Biochemist: The target is a tetratricopeptide repeat protein from an unclassified Helicobacter.

Target (residues unprefixed): MDKHLLASIYDIKGEKEKVVKICRNILDSNPKDKEAEETLRRIATKNIDISELNKDMYNFFIKANSKDELNELERWLIGN

Starting antibody Fv (heavy chain H:, light chain L:, each numbered sequentially): VH: EVQLVESGGGLVQPKGSLKLSCAASGFTFSDYEMNWVRQAPGKGLEWVARIDDKSFSYVTYYADSVKDRFTISRDDSQSMLYLQMNNLKTEDTAMYYCVRGLRAYWGQGTSVTVSS VL: DIQMTQSPASLSASVGETVTITCRASGNVLYLLAWFQQKQGKSPQLLVYNAYNLADGVPSRFSGSGSGTQYSLKINSLQPEDFGSYYCQHVLRAPSTFGGGTKLEIK

Predicted starting complex, target first:
Amino acid sequence: MDKHLLASIYDIKGEKEKVVKICRNILDSNPKDKEAEETLRRIATKNIDISELNKDMYNFFIKANSKDELNELERWLIGN
Amino acid sequence: EVQLVESGGGLVQPKGSLKLSCAASGFTFSDYEMNWVRQAPGKGLEWVARIDDKSFSYVTYYADSVKDRFTISRDDSQSMLYLQMNNLKTEDTAMYYCVRGLRAYWGQGTSVTVSS
Amino acid sequence: DIQMTQSPASLSASVGETVTITCRASGNVLYLLAWFQQKQGKSPQLLVYNAYNLADGVPSRFSGSGSGTQYSLKINSLQPEDFGSYYCQHVLRAPSTFGGGTKLEIK
Repeated sequence: MDKHLLASIYDIKGEKEKVVKICRNILDSNPKDKEAEETLRRIATKNIDISELNKDMYNFFIKANSKDELNELERWLIGN
Repeated sequence: EVQLVESGGGLVQPKGSLKLSCAASGFTFSDYEMNWVRQAPGKGLEWVARIDDKSFSYVTYYADSVKDRFTISRDDSQSMLYLQMNNLKTEDTAMYYCVRGLRAYWGQGTSVTVSS
Repeated sequence: DIQMTQSPASLSASVGETVTITCRASGNVLYLLAWFQQKQGKSPQLLVYNAYNLADGVPSRFSGSGSGTQYSLKINSLQPEDFGSYYCQHVLRAPSTFGGGTKLEIK
């Protein structure tokens, strides 16, 4: 079974530790595998407690990468 | 309760050999990658070797400083981890720790001294 | 290979203070970073895994933070039992290197 597919199946099942194990195994063989890297980043950011954030701010936080976007995120977090 | 108990350390001469063991209990050993980590006296921690679990075909990885001299192995039926150390050098002198990967637990260590 | 640079190498602080220890990686470790505490004469113990998650039994005054190449361990309201050495380790891929350590001394 394709390791990326297996990681996706465990991700859907909520088996985060298994997803991490599979992605690490991929990266041990191919350190530049971007799909495994993206999966690990996504899994790690789900550990942030988002009960205090709405979905739009969560998505903005994940994707924010310019000074203006980061400043907007900060203003939103302070206002809440 | 997770327990890792290392054994097999001792005093050995340079170019000698030594085999370390680690007995594991309190968790499903076959589900975990296992590591050896060492600490020279008064120094920091140095990762030595890793062996993957059964799901990843027990692939092994080594620090450059020990590659081709050390061999990590495991016996899942006995919940045992091993480190075969050959052609030992004085710089291999350290406390050797058995360490479970992913939410790590550490044993108490076994001391290896390589001296004439 | 990813190298870990830990700072400071040593730190003195009083009970009740807040301290921060930092690790910088030579490449992105994708939050796969652990923090360990080692008291004199003892084996290390896990404090934080996956950059943010406290290990079982670790007091809430410990917290991890960071992303990418820079991660921190924060100790709020320092207690006498927090004296010892602290190490970071990335576990992204082999070799899973450690930082050089931080010796925390309590005044």

Every structure and outcome here is computed rather than measured.

What does H:Leu102 to Pro do in CDR-H3?

Structural biologist: It is predicted to improve binding and becomes the baseline. Leucine lies against Lys21 and Arg24, while proline keeps only Arg24. Contacts don't explain the gain, though proline may stiffen the loop.

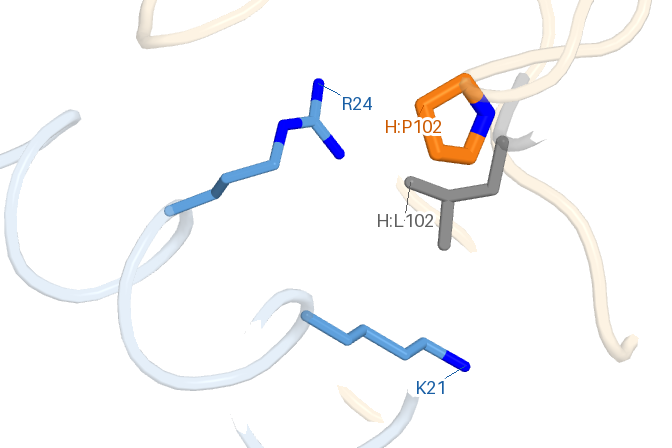
H:Leu102 to Pro beside Lys21 and Arg24, with the old side chain gray, the new one orange and target residues blue. Dashes in these pictures mark polar contacts in a single prediction; a bond that most other predictions lack is treated as absent in the text.

Biochemist: And L:Asn50 to Trp, in CDR-L2?

Structural biologist: That variant ranks lower. Asparagine has no consistent partner, whereas tryptophan reaches Lys16, Glu17 and Val20. L:Tyr31 gains Arg41, but H:Pro102 loses Arg24, so the large ring may disturb the fit elsewhere.

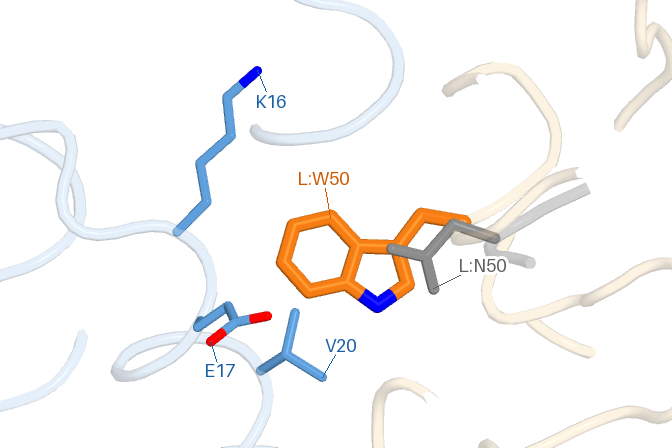
L:Asn50 to Trp with Lys16, Glu17 and Val20.

Biochemist: What about H:Phe56 to Leu, in CDR-H2?

Structural biologist: It is predicted to bind better and is carried forward. Leucine gives up Ile22 but retains Lys21 and Asn25, and H:Ser55 gains a hydrogen bond to Lys21. The smaller side chain may let the loop settle closer.

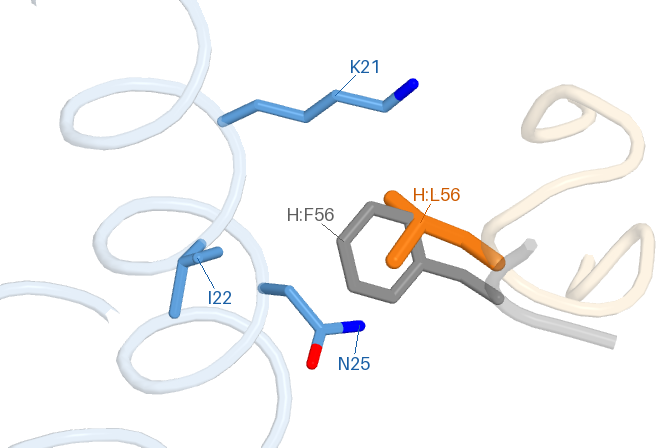
H:Phe56 to Leu with Lys21, Ile22 and Asn25.

Biochemist: Suppose we take H:Leu56 to Tyr?

Structural biologist: It underperforms heavily in silico. Tyrosine also rests on Lys21 and Asn25, but the H:Ser55 hydrogen bond disappears. An aromatic ring seems to fit less well in this pose, so leucine stays.

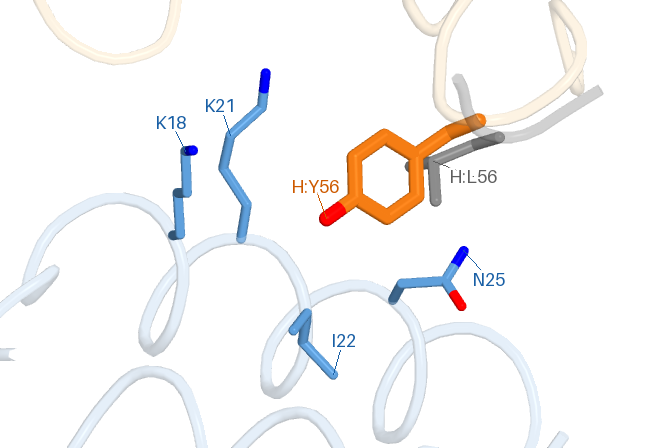
H:Leu56 to Tyr with Lys18, Lys21, Ile22 and Asn25.

Biochemist: How does L:Asn50 to Trp fare on the present baseline?

Structural biologist: It is again predicted to impair binding. Tryptophan adds Lys16, Glu17 and Val20 where asparagine has no stable contact, and L:Tyr31 picks up Thr45. These gains leave the decline unexplained.

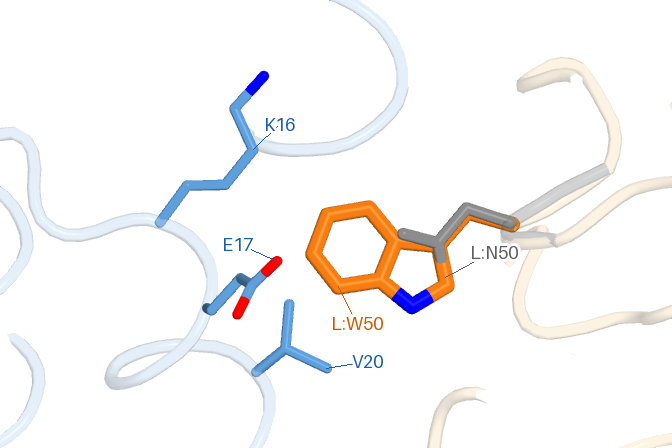
L:Asn50 to Trp near Lys16, Glu17 and Val20, with the old binder overlaid on the new pose.

Biochemist: What if H:Ser55 to Arg accompanies L:Arg93 to Leu?

Structural biologist: The pair ranks far lower, and the binder cannot be placed reliably. In the baseline, serine hydrogen-bonds to Lys21, and the CDR-L3 arginine covers Leu27, Asp28 and Pro31. Adding positive charge near Lys21 or removing it near Asp28 could each be costly.

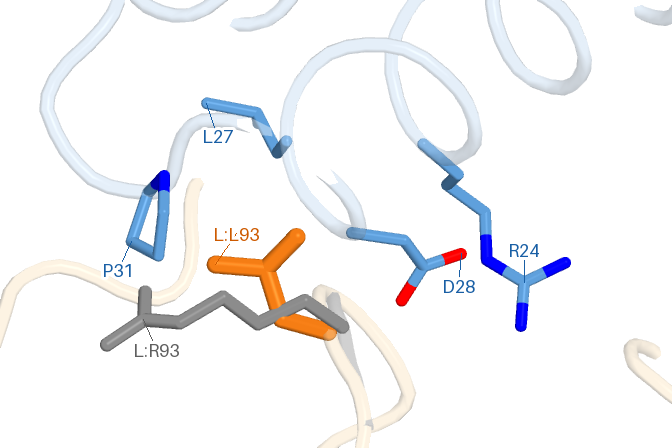
L:Arg93 to Leu, overlaid on the earlier pose, with Arg24, Leu27, Asp28 and Pro31.

Biochemist: And H:Arg50 to Tyr together with H:Leu56 to Tyr?

Structural biologist: This variant outperforms the baseline in silico and replaces it. H:Arg50 pairs with Asp28 but sits close to the similarly charged Arg24; H:Tyr50 only grazes Lys21 and Arg24. H:Tyr56 keeps Lys21 and Asn25.

The binder shifts, forming salt bridges from H:Glu33 and H:Asp52 to Lys21, and from H:Arg100 to Glu17. H:Asp52 escapes the like charge of Asp28, while H:Tyr61 leaves Asp28 and H:Ser55 loses its hydrogen bond. Since H:Tyr56 alone ranks far lower, replacing H:Arg50 makes the difference in its presence, probably by allowing better charge pairing.

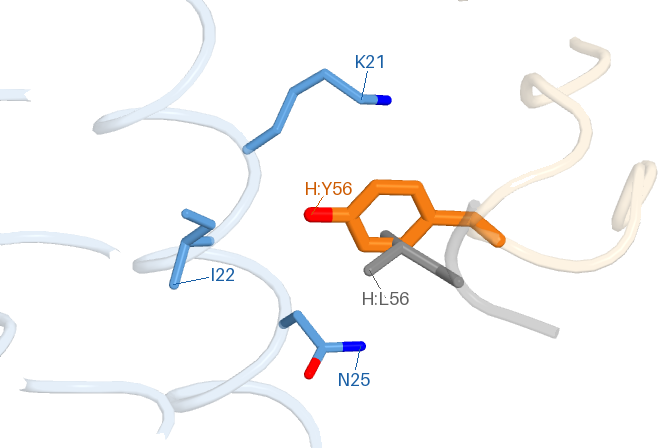
H:Leu56 to Tyr with Lys21, Ile22 and Asn25.

Biochemist: What happens with L:Leu32 to Ile, in CDR-L1?

Structural biologist: It is predicted to bind worse. Leucine spans Val20, Arg24 and Leu40, but isoleucine misses Val20. Branching nearer the backbone apparently suits this largely hydrophobic patch less well.

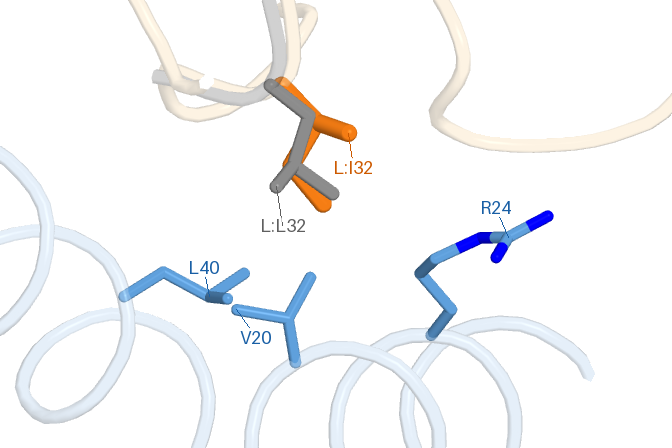
L:Leu32 to Ile with Val20, Arg24 and Leu40.

Biochemist: And H:Asp53 to Val, in CDR-H2?

Structural biologist: The variant ranks lower. Either residue merely brushes Lys21, so the effect may be indirect. H:Pro102 loses Glu17 and Val20, H:Arg103 takes over the Glu17 salt bridge from H:Arg100, and the L:Leu92 backbone gains a hydrogen bond to Arg24.

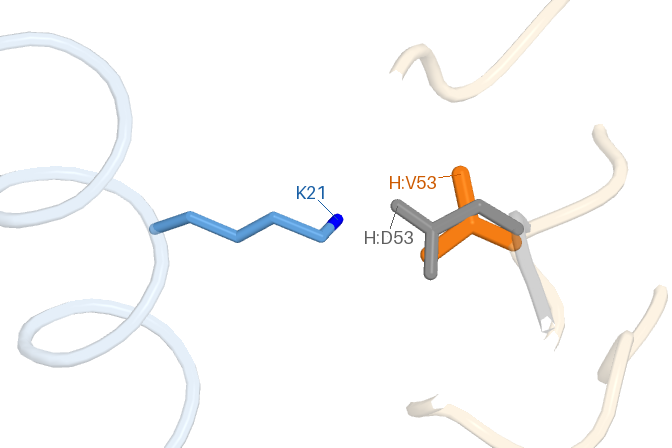
H:Asp53 to Val near Lys21, with the old binder overlaid on the new pose.

Biochemist: How about H:Pro102 to Ala?

Structural biologist: That substitution is predicted to impair binding. Proline now nestles against Glu17, Val20 and Lys21, whereas alanine only skims Glu17 and Arg24. H:Arg103 loses its backbone hydrogen bond to Glu17, and new ones from H:Tyr50 to Lys21 and L:Leu92 to Arg24 seem insufficient. The ring probably supplies both packing and loop shape.

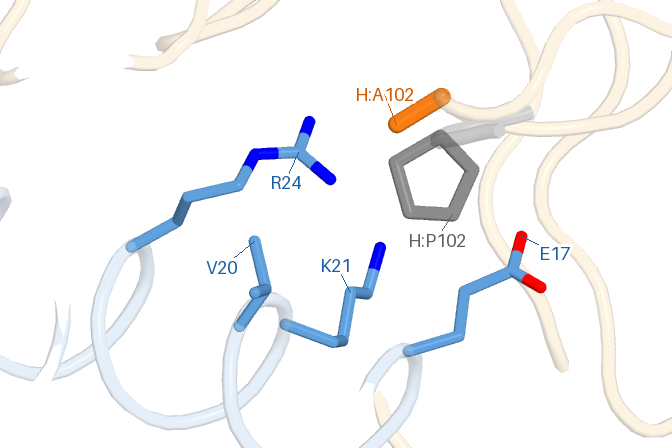
H:Pro102 to Ala with Glu17, Val20, Lys21 and Arg24.

Biochemist: What of L:Tyr31 to His plus L:Val91 to Thr?

Structural biologist: Together they underperform by a wide margin in silico. Histidine retains Arg41 and Ala44, and threonine keeps the backbone hydrogen bond to Arg24. Yet the binder moves: H:Pro102 leaves Glu17 and Val20, and H:Arg103 replaces H:Arg100 in the Glu17 salt bridge. Either substitution could be responsible.

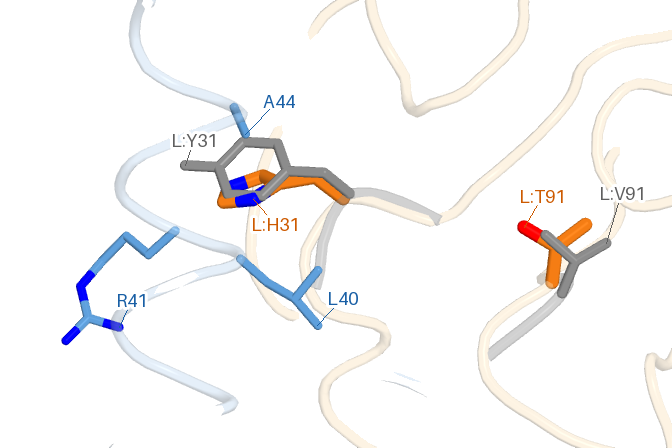
L:Tyr31 to His and L:Val91 to Thr with Leu40, Arg41 and Ala44, the old binder overlaid on the new pose.

Biochemist: And H:Tyr56 to Val?

Structural biologist: It is predicted to bind much worse. Valine keeps Asn25 but seems too short for Lys21. The pose shifts, and although H:Tyr61 regains Asp28 and L:Leu30 reaches Leu40 and Arg41, H:Arg100 loses its salt bridge and H:Pro102 comes off Glu17 and Val20.

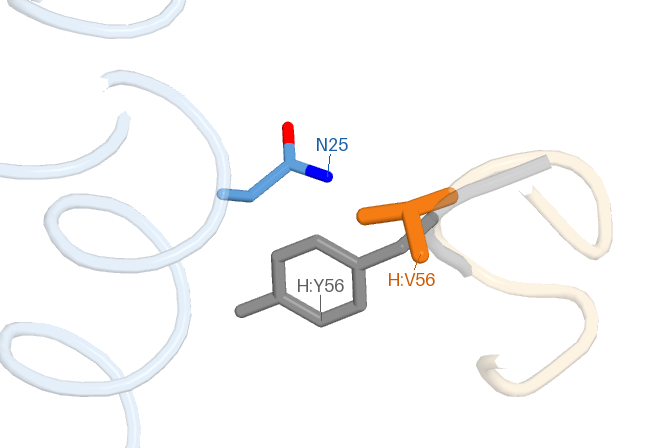
H:Tyr56 to Val near Asn25, with the old binder overlaid on the new pose.

Biochemist: Suppose H:Tyr32 to His comes with H:Tyr56 to Phe?

Structural biologist: They rank about level with the baseline, which stays. In CDR-H1, histidine hardly meets Glu17, just like tyrosine. Phenylalanine holds Lys21 and Asn25 and adds Ile78, while H:Ser55 gains Glu74 and Arg75 and H:Arg100 loses its salt bridge. The H:Tyr56 hydroxyl looks dispensable, although opposing effects could cancel.

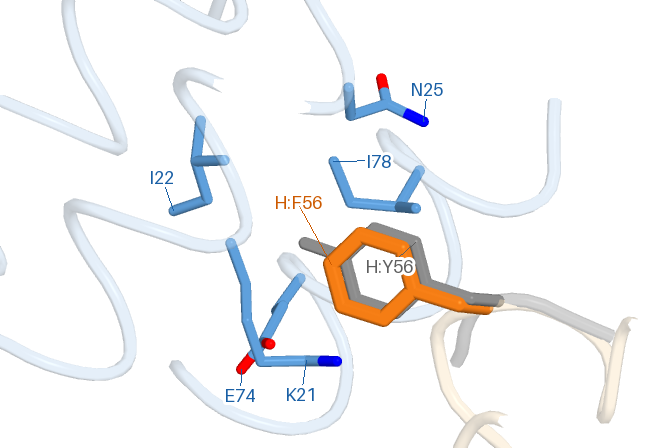
H:Tyr56 to Phe with Lys21, Ile22, Asn25, Glu74 and Ile78, the old binder overlaid on the new pose.

Biochemist: What about L:Leu30 to Lys with L:Tyr31 to Glu?

Structural biologist: These are predicted to impair binding severely, and no dependable pose emerges. In the baseline, leucine contacts Leu27 and Glu37, and tyrosine contacts Arg41 and Ala44. The new charges look complementary, but probably cannot replace that packing.

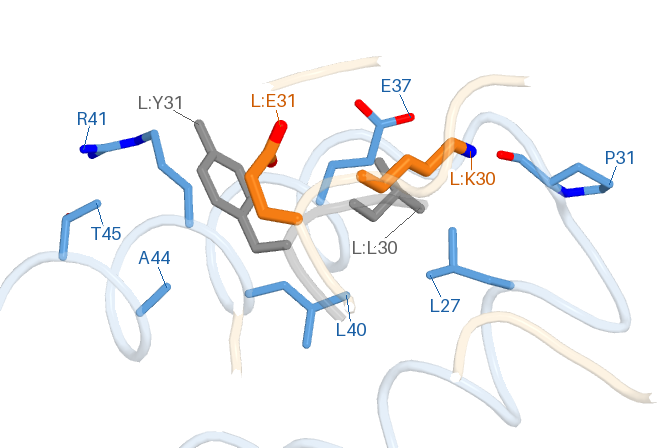
L:Leu30 to Lys and L:Tyr31 to Glu, overlaid on the earlier pose, with Leu27, Glu37, Arg41 and Ala44.

Biochemist: And L:Leu32 to His with L:Tyr52 to Met?

Structural biologist: The variant ranks far lower, with its placement uncertain. Polar histidine may suit leucine's Val20 and Leu40 patch poorly, and methionine lacks the flat ring that lies across Ala44 and Thr45. Their effects can't be separated.

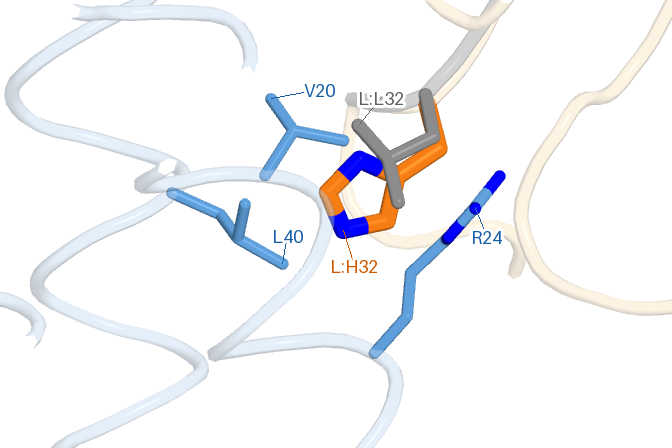
L:Leu32 to His, overlaid on the earlier pose, with Val20, Arg24 and Leu40.

Biochemist: How do H:Glu33 to Tyr and L:Tyr31 to Asp fare?

Structural biologist: The pair is predicted to bind far worse, without a trustworthy pose. It removes the glutamate that bridges Lys21 and Arg24, and the ring resting on Arg41 and Ala44. Either loss might be enough.

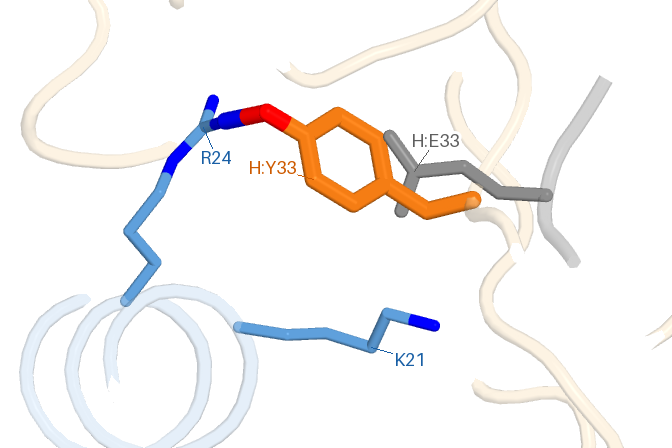
H:Glu33 to Tyr with Lys21 and Arg24.

Biochemist: Which design comes out best overall?

Structural biologist: The one carrying H:Arg50 to Tyr, H:Phe56 to Tyr and H:Leu102 to Pro. It ranks far higher than the start, and its interface is confidently predicted.

Final sequence: VH: EVQLVESGGGLVQPKGSLKLSCAASGFTFSDYEMNWVRQAPGKGLEWVAYIDDKSYSYVTYYADSVKDRFTISRDDSQSMLYLQMNNLKTEDTAMYYCVRGPRAYWGQGTSVTVSS VL: DIQMTQSPASLSASVGETVTITCRASGNVLYLLAWFQQKQGKSPQLLVYNAYNLADGVPSRFSGSGSGTQYSLKINSLQPEDFGSYYCQHVLRAPSTFGGGTKLEIK

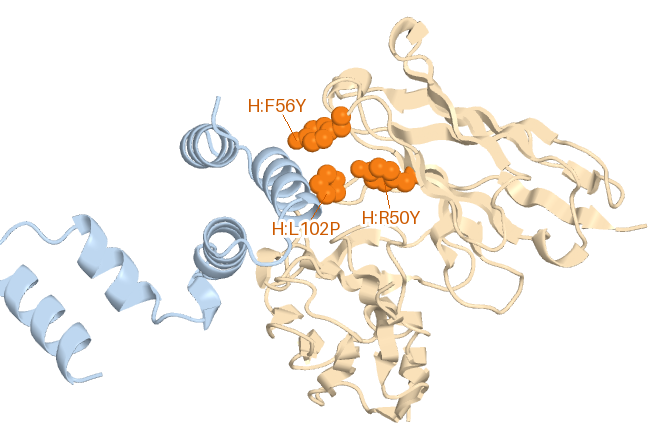
The whole final complex, target pale blue and binder pale orange, with side chains that differ from the start as orange spheres.

Biochemist: So what does this target want from a binder?

Structural biologist: The predictions favor acidic side chains at H:33 and H:52 facing Lys21, with H:Glu33 also engaging Arg24, and neutral tyrosine over arginine at H:50. Alongside that tyrosine, H:56 suits an aromatic ring on Lys21 and Asn25; alongside arginine, leucine ranks higher. Proline at H:102 fits against Glu17, Val20 and Lys21, with H:Arg100 and H:Arg103 engaging Glu17.

In the light chain, they favor leucine at L:32 over Val20 and Leu40. The best design also keeps L:Leu30, tyrosines at L:31 and L:52 around Ala44, and hydrogen bonds from L:Asn53 to Lys16 and Ala44 and from the L:Val91 backbone to Arg24.

They disfavor tryptophan at L:50, valine at H:53 or H:56, alanine at H:102 and isoleucine at L:32. Polar or charged replacements at L:30 to L:32 also look risky, though that evidence comes only from paired substitutions.